# Mutating a minibinder against an RpiR-family regulator

The target is a transcriptional regulator of the RpiR family, possibly one domain of the full protein. Its binding site combines a helical surface with neighbouring strands and loops, and a 93-residue minibinder meets it mainly through the first two of its three helices.

Target sequence: MRLESLVNQNYDNLNENDKIIIKQILICQREYRNFSCEKIANECNVSRATLLRLCRKIGLDSFSDLKYLLKNNQLEFVNNDNNFHDVCENYRLLMNELQKISFQDICKIIYDAETIYIYGTGNEQKSLAQEIKRIFLSVGKCVIDLFDIGEIEFMRESFQKNDLFIIISLSGETKAGIEIAKFINNHIHTISLTRLDNNTIATLCEYNLYVETQKLDTLQAISYEVVGAFYALLDLLHMNYIEYRRRKE

Starting binder: MSEREEDELRAAFLIRKGRRQAAIAIDVARNPPKRLRQAEQLAGIYADSLDRYLRLLDSMDEPDFELVAIIRILIEVLRAMQRHIRRLRRERR

Computed backbone of the complex, before any changes:
């Protein structure tokens, strides 16, 4: 259970001072998870009794419950000996999830587009962009991979309203991607390709393709993210587009 | 590896994944999409996930309390999302 959920569920019971205290706790979660009740109260400039009363307002019975939530909000995963199994299970679950996606609207947009524009940054996003380019060039689409916002500004006068712009961002929070999404909004059809996350780029795009990834967090500060799932999505999109096109003939 | 051991590993994986999905779902409920199609798409994703975790819970001999907590979170988030979707649909009339 995340602390944010309890706050949202009990929002109407909170006065303005309560909201200030909660905001400070949420901002400082990593630091406060190791503090005593008294220390947190002191950091928020309130009494221990005031802090306990706030806990009860959001549905917690004790400070120990608050501390449990603070520790769990900071832990996404504990390393385990079964990472290989987890990766395999993620792929099995992924295929079930991808089967439920309706590609009909996206395929129609791709079919109607004269030109497909693609923007991505970083090595992973560039690799995905090249795969999209390879796929749709093979079925006769004009695909232009754009490097930066300057090229996009130059090309904007060439956009047709039925054309397509694909923005690729794993986080969905890349500054350049957000600027581009805002710049092209309402001028061209847009698709975001991101992790399944509450992200800004997905909110700015008309259509959203999400892939859940698995992140392996190591104690040696090396983080690994499984991104093969995006290529699986691209394979299914490609197959669905071929079928869509055949039905139009 | 035995079938029982595989089932236990799969359940543990699904619970770890559910913890992450619940966290994301809370953020979506707190800042819901303004576009009806996106809101419906995300609600559908979380409804499918909820169905998956309910089936996992039914398959277990004893309840897993973290799984129950994940399920409760997803139910509350879906309720909030459905209220938001109804609001968006009224605005489109």
């Amino acid at each position: 259970m995340r602390l944010e959920s309890l706050v949202n569920q009990n929002y109407d019971n909170l006065n303005e001072n309560d909201k200030i205290i909660i905001k400070q706790i949420l901002i400082c979660q990593r630091e406060y998870r190791n503090f005593s009740c008294e220390k947190i109260a002191n950091e928020c400039n309130v009494s221990r009794a005031t802090l306990l009363r706030l806990c009860r307002k959001i549905g917690l019975d004790s400070f120990s419950d608050l501390k449990y939530l603070l520790k769990n909000n900071q832990l996404e995963f504990v390393n385990n000996d079964n990472n290989f199994h987890d990766v395999c299970e993620n792929y099995r679950l992924l295929m079930n999830e991808l089967q439920k996606i309706s590609f009909q609207d996206i395929c129609k947009i791709i079919y109607d587009a004269e030109t497909i524009y693609i923007y991505g940054t970083g090595n992973e996003q560039k690799s995905l962009a090249q795969e999209i380019k390879r796929i749709f060039l093979s079925v006769g689409k004009c695909v232009i991979d754009l490097f930066d916002i300057g090229e996009i500004e130059f090309m904007r006068e060439s956009f047709q309203k039925n054309d397509l712009f694909i923005i690729i961002s794993l986080s969905g929070e890349t500054k350049a991607g957000i600027e581009i999404a805002k710049f092209i909004n309402n001028h061209i059809h847009t698709i975001s390709l991101t992790r399944l996350d509450n992200n800004t780029i997905a909110t700015l795009c008309e259509y959203n393709l999400y892939v859940e990834t698995q992140k392996l967090d190591t104690l040696q500060a090396i983080s690994y993210e499984v991104v093969g799932a995006f290529y699986a999505l691209l394979d299914l999109l490609h197959m669905n587009y071929i079928e869509y096109r055949r039905r139009k003939e | 590896m035995s079938e029982r051991e595989e089932d236990e590993l799969r359940a543990a994986f699904l619970i770890r994944k559910g913890r992450r999905q619940a966290a994301i779902a809370i953020d979506v409920a707190r800042n819901p999409p303004k576009r009806l199609r996106q809101a419906e798409q995300l609600a559908g994703i979380y409804a499918d996930s909820l169905d998956r975790y309910l089936r996992l819970l039914d398959s277990m001999d004893e309840p897993d309390f973290e799984l129950v907590a994940i399920i409760r979170i997803l139910i509350e988030v879906l309720r909030a999302m459905q209220r938001h979707i109804r609001r968006l649909r009224r605005e489109r009339r």

Every structure and outcome here is computed, with effects judged by comparing predicted interfaces rather than by measurement. Each mutant is built from, and compared with, the best design so far, called the working design. Mutations are always in the binder.

## Tyrosine in place of Arg19, leucine in place of Ile73

Arg19, in helix 1, grazes the target's Glu76, while Ile73, in helix 3, has no stable contact with the target. Is any binding penalty predicted?

Yes, a large one. The mutant has no reliable modelled pose and is dropped. Such sparse contacts do not explain the loss, and either mutation could be responsible.

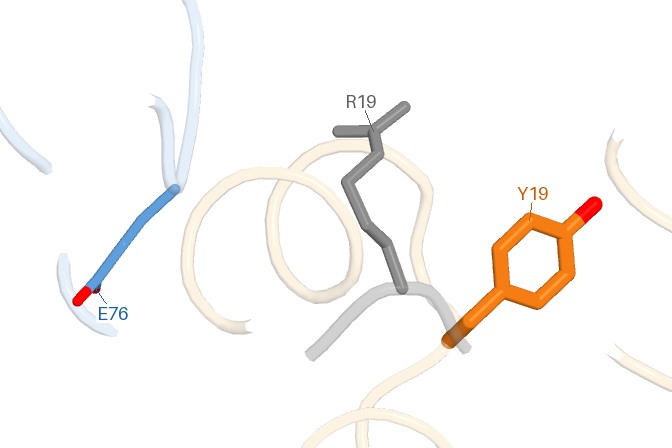
Tyrosine in place of Arg19, overlaid on the earlier pose near target Glu76, with the old side chain gray, the new one orange and the target blue. Here and below, any dashes link polar atoms that lie close in one sampled model; the discussion ignores those that don't recur across predictions.

## Arginine in place of Gln21

Gln21, in helix 1, hydrogen-bonds to the target's Glu212. How would arginine change the predicted engagement?

It strengthens engagement, and the mutant becomes the working design. Arg21 forms salt bridges with the target's Glu97 and Glu212 and rests against its Leu196. Nearby, the binder's Lys17 gains hydrogen bonds to Asn90 and the Thr213 backbone. A long, positive side chain probably suits this spot because it can reach both acids.

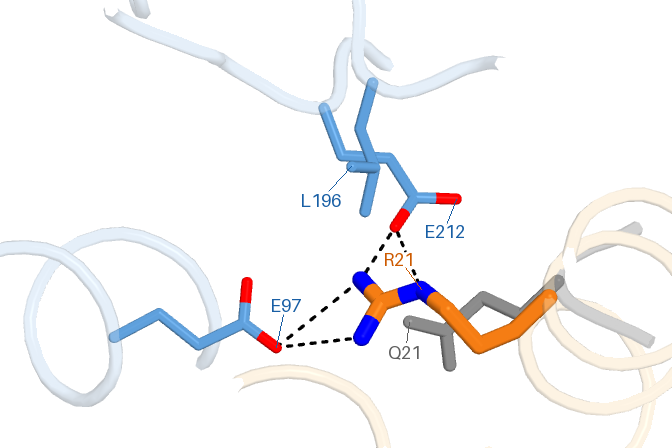
Arginine in place of Gln21, with target Glu97, Leu196 and Glu212.

## Arginine in place of Asn31, leucine in place of Arg35

Both positions lie in the loop after helix 1. Asn31 brushes the target's Asn198, while Arg35 hydrogen-bonds to Asn208 and the backbone of Ala202, Cys205 and Glu206. Is the modelled effect on affinity enhancing, neutral or detrimental?

Enhancing, and both mutations are carried forward. Arg31 only brushes the target's Met1 and Asn198, and Leu35 only Cys205 and Glu206. Elsewhere, the binder's Arg20 and Gln38 gain backbone hydrogen bonds to Leu196 and Ala202 respectively, though Gln38 loses its bond to Tyr210. The benefit may come from this rearrangement, but neither mutation can be credited alone.

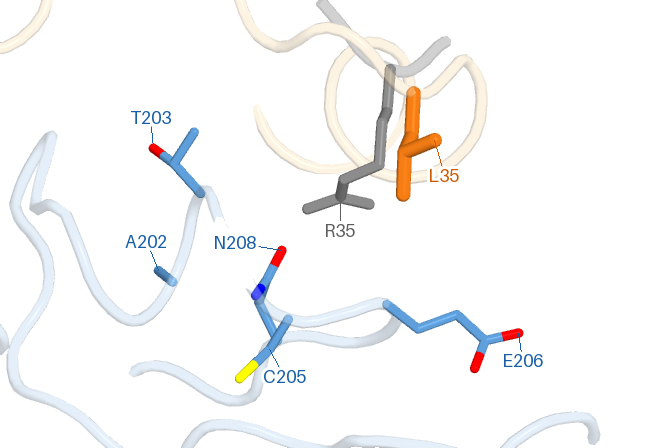
Leucine in place of Arg35, with target Ala202, Cys205, Glu206 and Asn208.

## Tyrosine in place of Arg10, threonine in place of Ile73

Arg10, in helix 1, makes a salt bridge with the target's Glu89 but also lies near its like-charged Arg92. Ile73 stays clear of the target. Is this mutant a predicted improvement or regression?

A regression. Tyr10 still lies against Glu89 but cannot pair with its charge, and the binder's Glu6 loses a hydrogen bond to His85. Thr73 makes no lasting contact. The missing salt bridge is a plausible cause, though this pair does not isolate it.

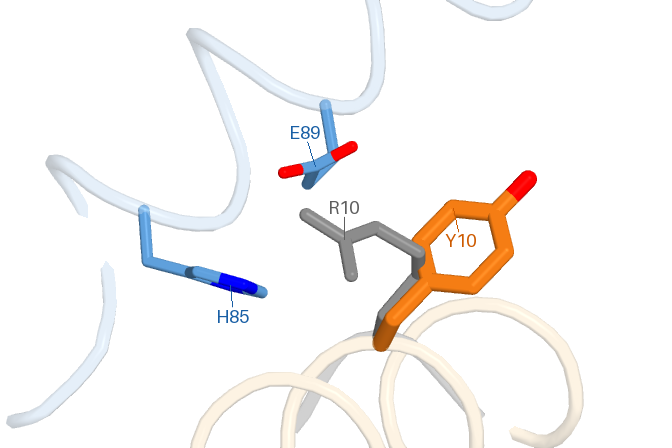
Tyrosine in place of Arg10, with target His85 and Glu89.

## Proline in place of Arg19, phenylalanine in place of Arg37

Arg19 now grazes the target's Leu75. Arg37, in helix 2, leans on the target's Tyr207 and hydrogen-bonds to it. Is the mutant expected to bind more strongly or more weakly?

Far more weakly, with no dependable pose. Proline tends to disrupt helices, and phenylalanine has no side-chain hydrogen-bond donor, so either could contribute.

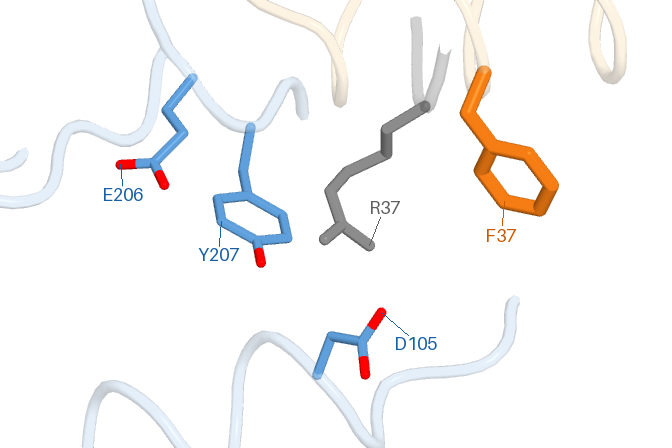
Phenylalanine in place of Arg37, overlaid on the earlier pose near target Glu206 and Tyr207.

## Phenylalanine in place of Leu9, tyrosine in place of Arg19

Leu9, in helix 1, sits against the target's Asn82 and His85, while Arg19 only skims Leu75. Does this pair carry a predicted binding penalty?

Yes, a heavy one, and the complex cannot be modelled with confidence. All three mutants lacking Arg19 fare this way, suggesting that it matters more than its contacts imply. Each carries a second mutation, however, so the case is unproven.

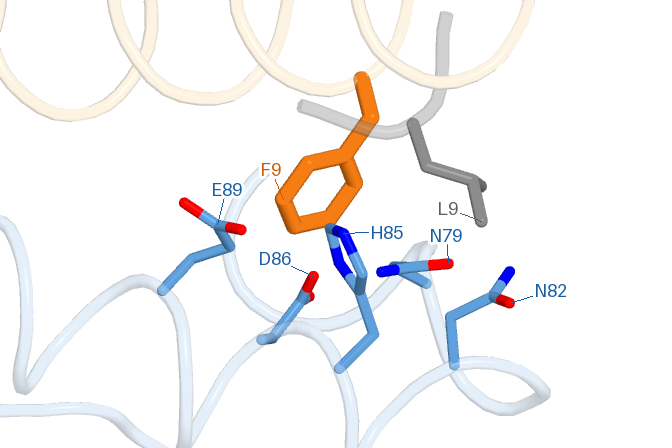
Phenylalanine in place of Leu9, overlaid on the earlier pose near target Asn82 and His85.

## Alanine in place of Glu6, glycine in place of Arg21

In helix 1, Glu6 hydrogen-bonds to the target's His85, close to the like-charged Glu89. Arg21 bridges the target's Glu97 and Glu212. What happens to modelled engagement?

It weakens. Neither small residue keeps a contact, and the binder's Lys17 loses hydrogen bonds to Gln214 and the Thr213 backbone. The loss fits the earlier gain from Arg21, although removing Glu6 may also contribute.

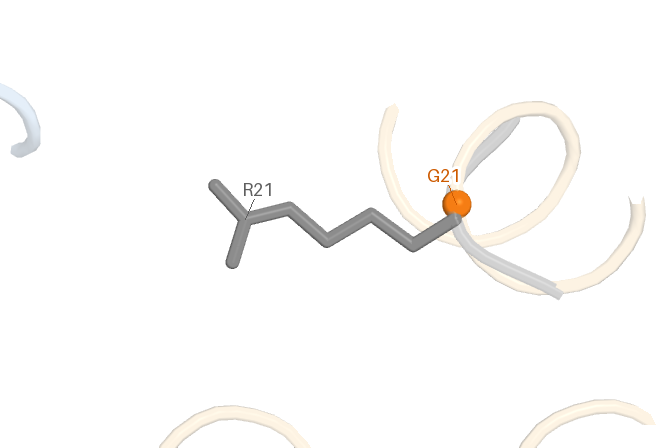
Glycine in place of Arg21, with the old binder overlaid on the new pose and no target residue close enough to draw.

## Methionine in place of Arg10, tyrosine in place of Arg37

These arginines supply a salt bridge to the target's Glu89 and a hydrogen bond to its Tyr207, respectively. Is the predicted effect on affinity enhancing, neutral or detrimental?

Strongly detrimental, and the binder shifts position. Met10 still touches Glu89 and Tyr37 touches Tyr207, but both polar links are gone. Packing alone seems a poor substitute, though the blame cannot be divided.

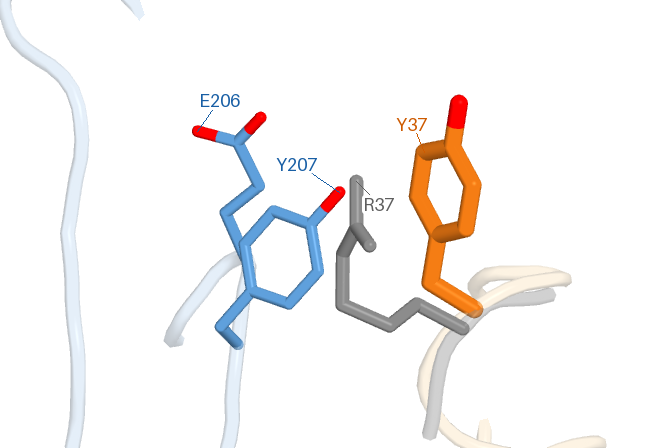
Tyrosine in place of Arg37, with the old binder overlaid on the new pose near target Glu206 and Tyr207.

## Tryptophan in place of Leu42

Leu42, in helix 2, nestles against the target's Tyr210. For predicted binding, is tryptophan an improvement or a regression?

A large regression. This mutant yields no trustworthy pose, leaving no new contacts to explain the result, and it is set aside.

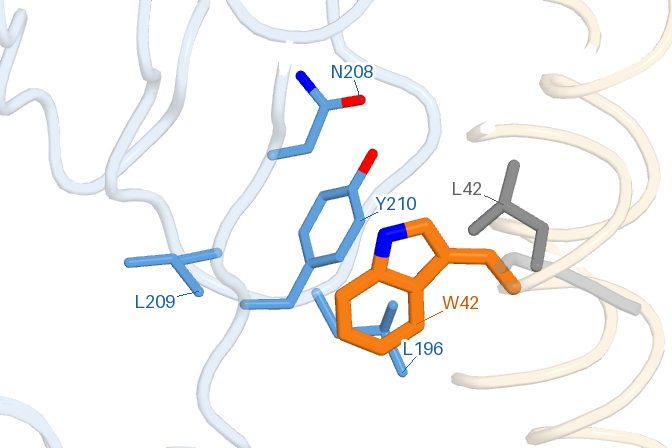
Tryptophan in place of Leu42, overlaid on the earlier pose near target Leu196 and Tyr210.

## Tyrosine in place of Arg10

Arg10, the salt-bridge partner of the target's Glu89, is now changed by itself. Is the modelled binder stronger or weaker?

Weaker. Tyr10 again touches Glu89 without pairing with its charge, and the binder's Glu6 again loses its bond to His85. This mutation is therefore enough for a loss without Thr73. As with methionine, the likely shortcoming is the missing positive charge.

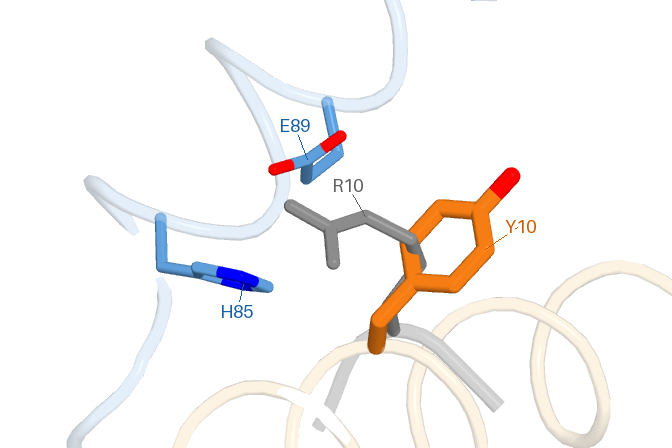
Tyrosine in place of Arg10, beside target His85 and Glu89.

## Arginine in place of Asp7

Asp7, in helix 1, has no consistent partner on the target. Is any binding penalty expected from reversing its charge?

None, and no bonus either, so Asp7 stays. Arg7 also finds no partner, which probably explains why the charge matters so little here.

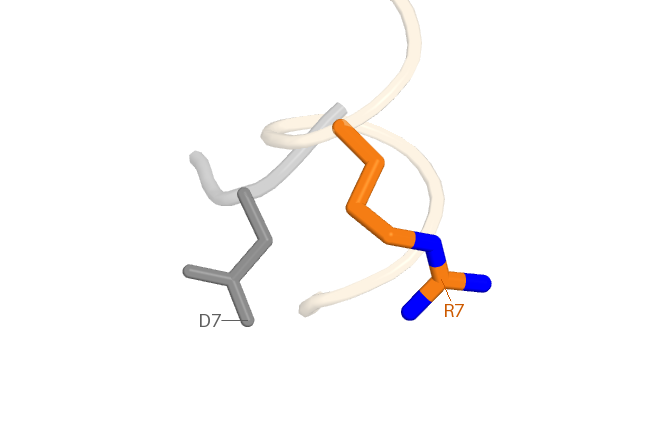
Arginine in place of Asp7, with no target residue close enough to draw.

## Lysine in place of Arg37

Arg37 rests on the target's Tyr207 and hydrogen-bonds to it. How would lysine alter the predicted engagement?

It leaves engagement about the same, and Arg37 is retained. Lys37 keeps both interactions and adds a salt bridge to the target's Glu206, without a clear net gain. Either flexible, positive side chain appears to serve.

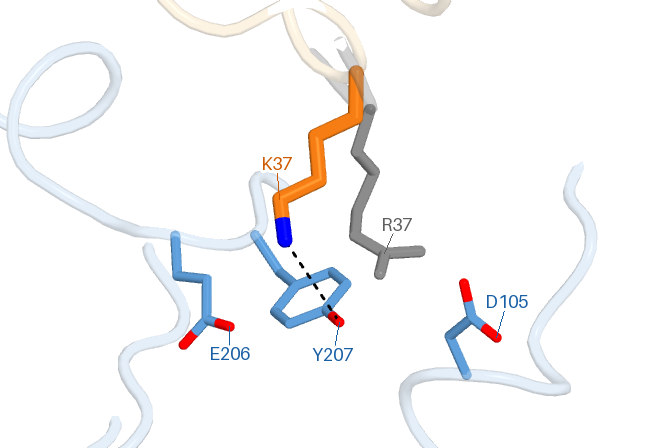
Lysine in place of Arg37, with target Glu206 and Tyr207.

## Phenylalanine in place of Arg31, glutamate in place of Gln38

Arg31, in the loop, lightly touches the target's Met1 and Asn198. Gln38, in helix 2, hydrogen-bonds to Asn208 and the backbone of Ala202, Thr203 and Cys205. Is the computed effect on affinity enhancing, neutral or detrimental?

Severely detrimental, with no credible pose. Unlike glutamine, a charged glutamate side chain cannot donate hydrogen bonds to backbone carbonyls. That may explain the loss, but Phe31 could share the blame.

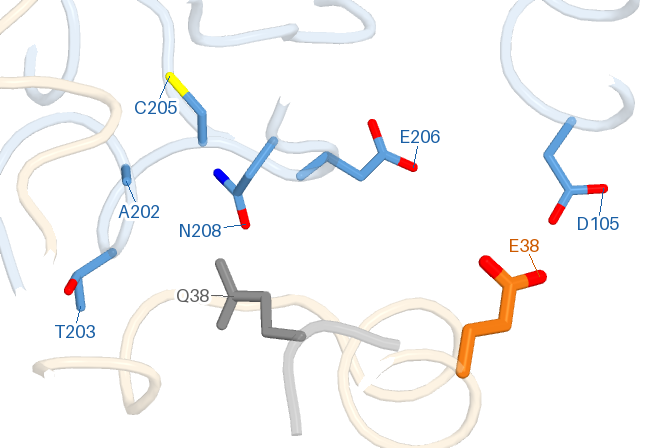
Glutamate in place of Gln38, overlaid on the earlier pose near target Ala202, Thr203, Cys205 and Asn208.

## Tryptophan in place of Leu42, glutamine in place of Arg93

Leu42 lies against the target's Tyr210, while Arg93, the binder's C-terminal residue, has no regular contact. Is this pair a predicted improvement or regression?

An improvement, and both mutations join the working design. Trp42 spreads across the target's Leu196, Asp197 and Tyr210, while the binder's Ile45 loses contact with Leu196. Gln93 remains off the interface.

The broad ring plausibly covers this patch well, yet the same tryptophan fares very badly alone. The contacts do not explain why Gln93 makes a difference, so the gain belongs to the pair and deserves caution.

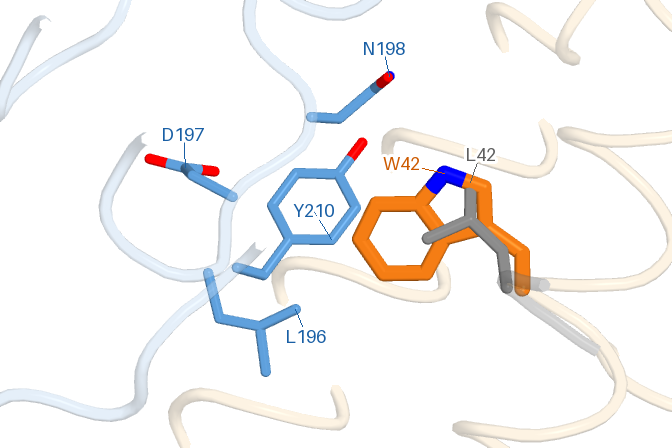
Tryptophan in place of Leu42, with target Leu196, Asp197 and Tyr210.

## Isoleucine in place of Leu67, aspartate in place of Glu76

Both binder residues lie in helix 3, and neither holds a contact with the target. Is the mutant predicted to bind more strongly or more weakly?

Much more weakly, with no convincing pose, so it is discarded. Interface contacts offer no explanation. Both replacements favor helices less than the originals do and might unsettle the binder's fold.

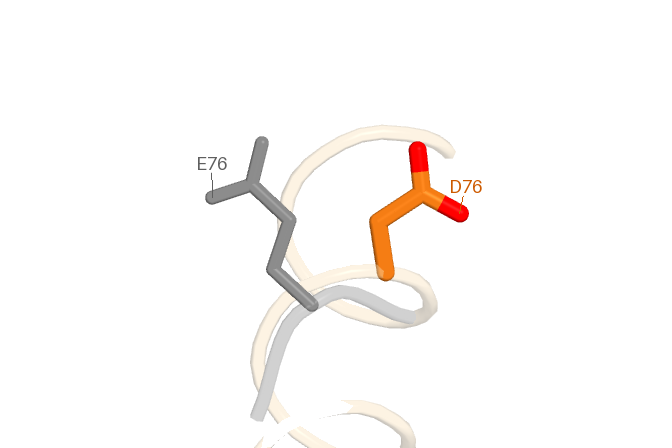
Aspartate in place of binder Glu76, overlaid on the earlier pose, with no target residue close enough to draw.

## The resulting design

The best design overall carries Arg21, Arg31, Leu35, Trp42 and Gln93. Its interface is confidently modelled, and its predicted binding is far better than that of the starting binder.

Final sequence: MSEREEDELRAAFLIRKGRRRAAIAIDVARRPPKLLRQAEQWAGIYADSLDRYLRLLDSMDEPDFELVAIIRILIEVLRAMQRHIRRLRRERQ

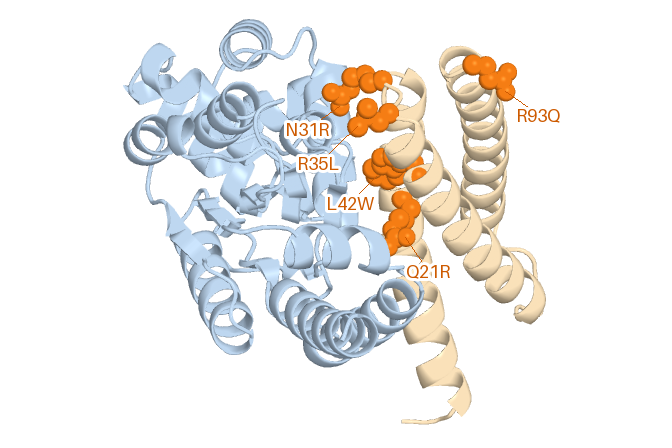
The whole final complex, with the target pale blue, the binder pale orange and side chains that differ from the start as orange spheres.

## What this target wants from a binder

The predictions favor long, positive side chains facing the target's acids. Single mutations support this at binder position 10, opposite Glu89, and position 21, between Glu97 and Glu212. The binder's Arg16, Lys17 and Arg52 follow the same pattern, pairing with Asp86, Glu212 and Glu97 respectively, though none is mutated here.

Along the target's stretch from Ala202 to Asn208, the models favor hydrogen-bond donors: arginine or lysine at binder position 37 and, less certainly, glutamine at 38. Nonpolar contact comes from the binder's Leu9 on His85, Phe13 on Leu93, Ile24 on Leu196 and Trp42 across Leu196 and Tyr210. That tryptophan is favored only alongside Gln93, just as Arg31 and Leu35 are supported only as a pair.

The predictions argue against removing the charge at binder position 10 or 21. More tentatively, they disfavor aromatics at 37, an acid at 38 and replacing Arg19. They also warn against treating helix 3 as freely changeable, since even conservative mutations away from the target can accompany a large loss in predicted binding.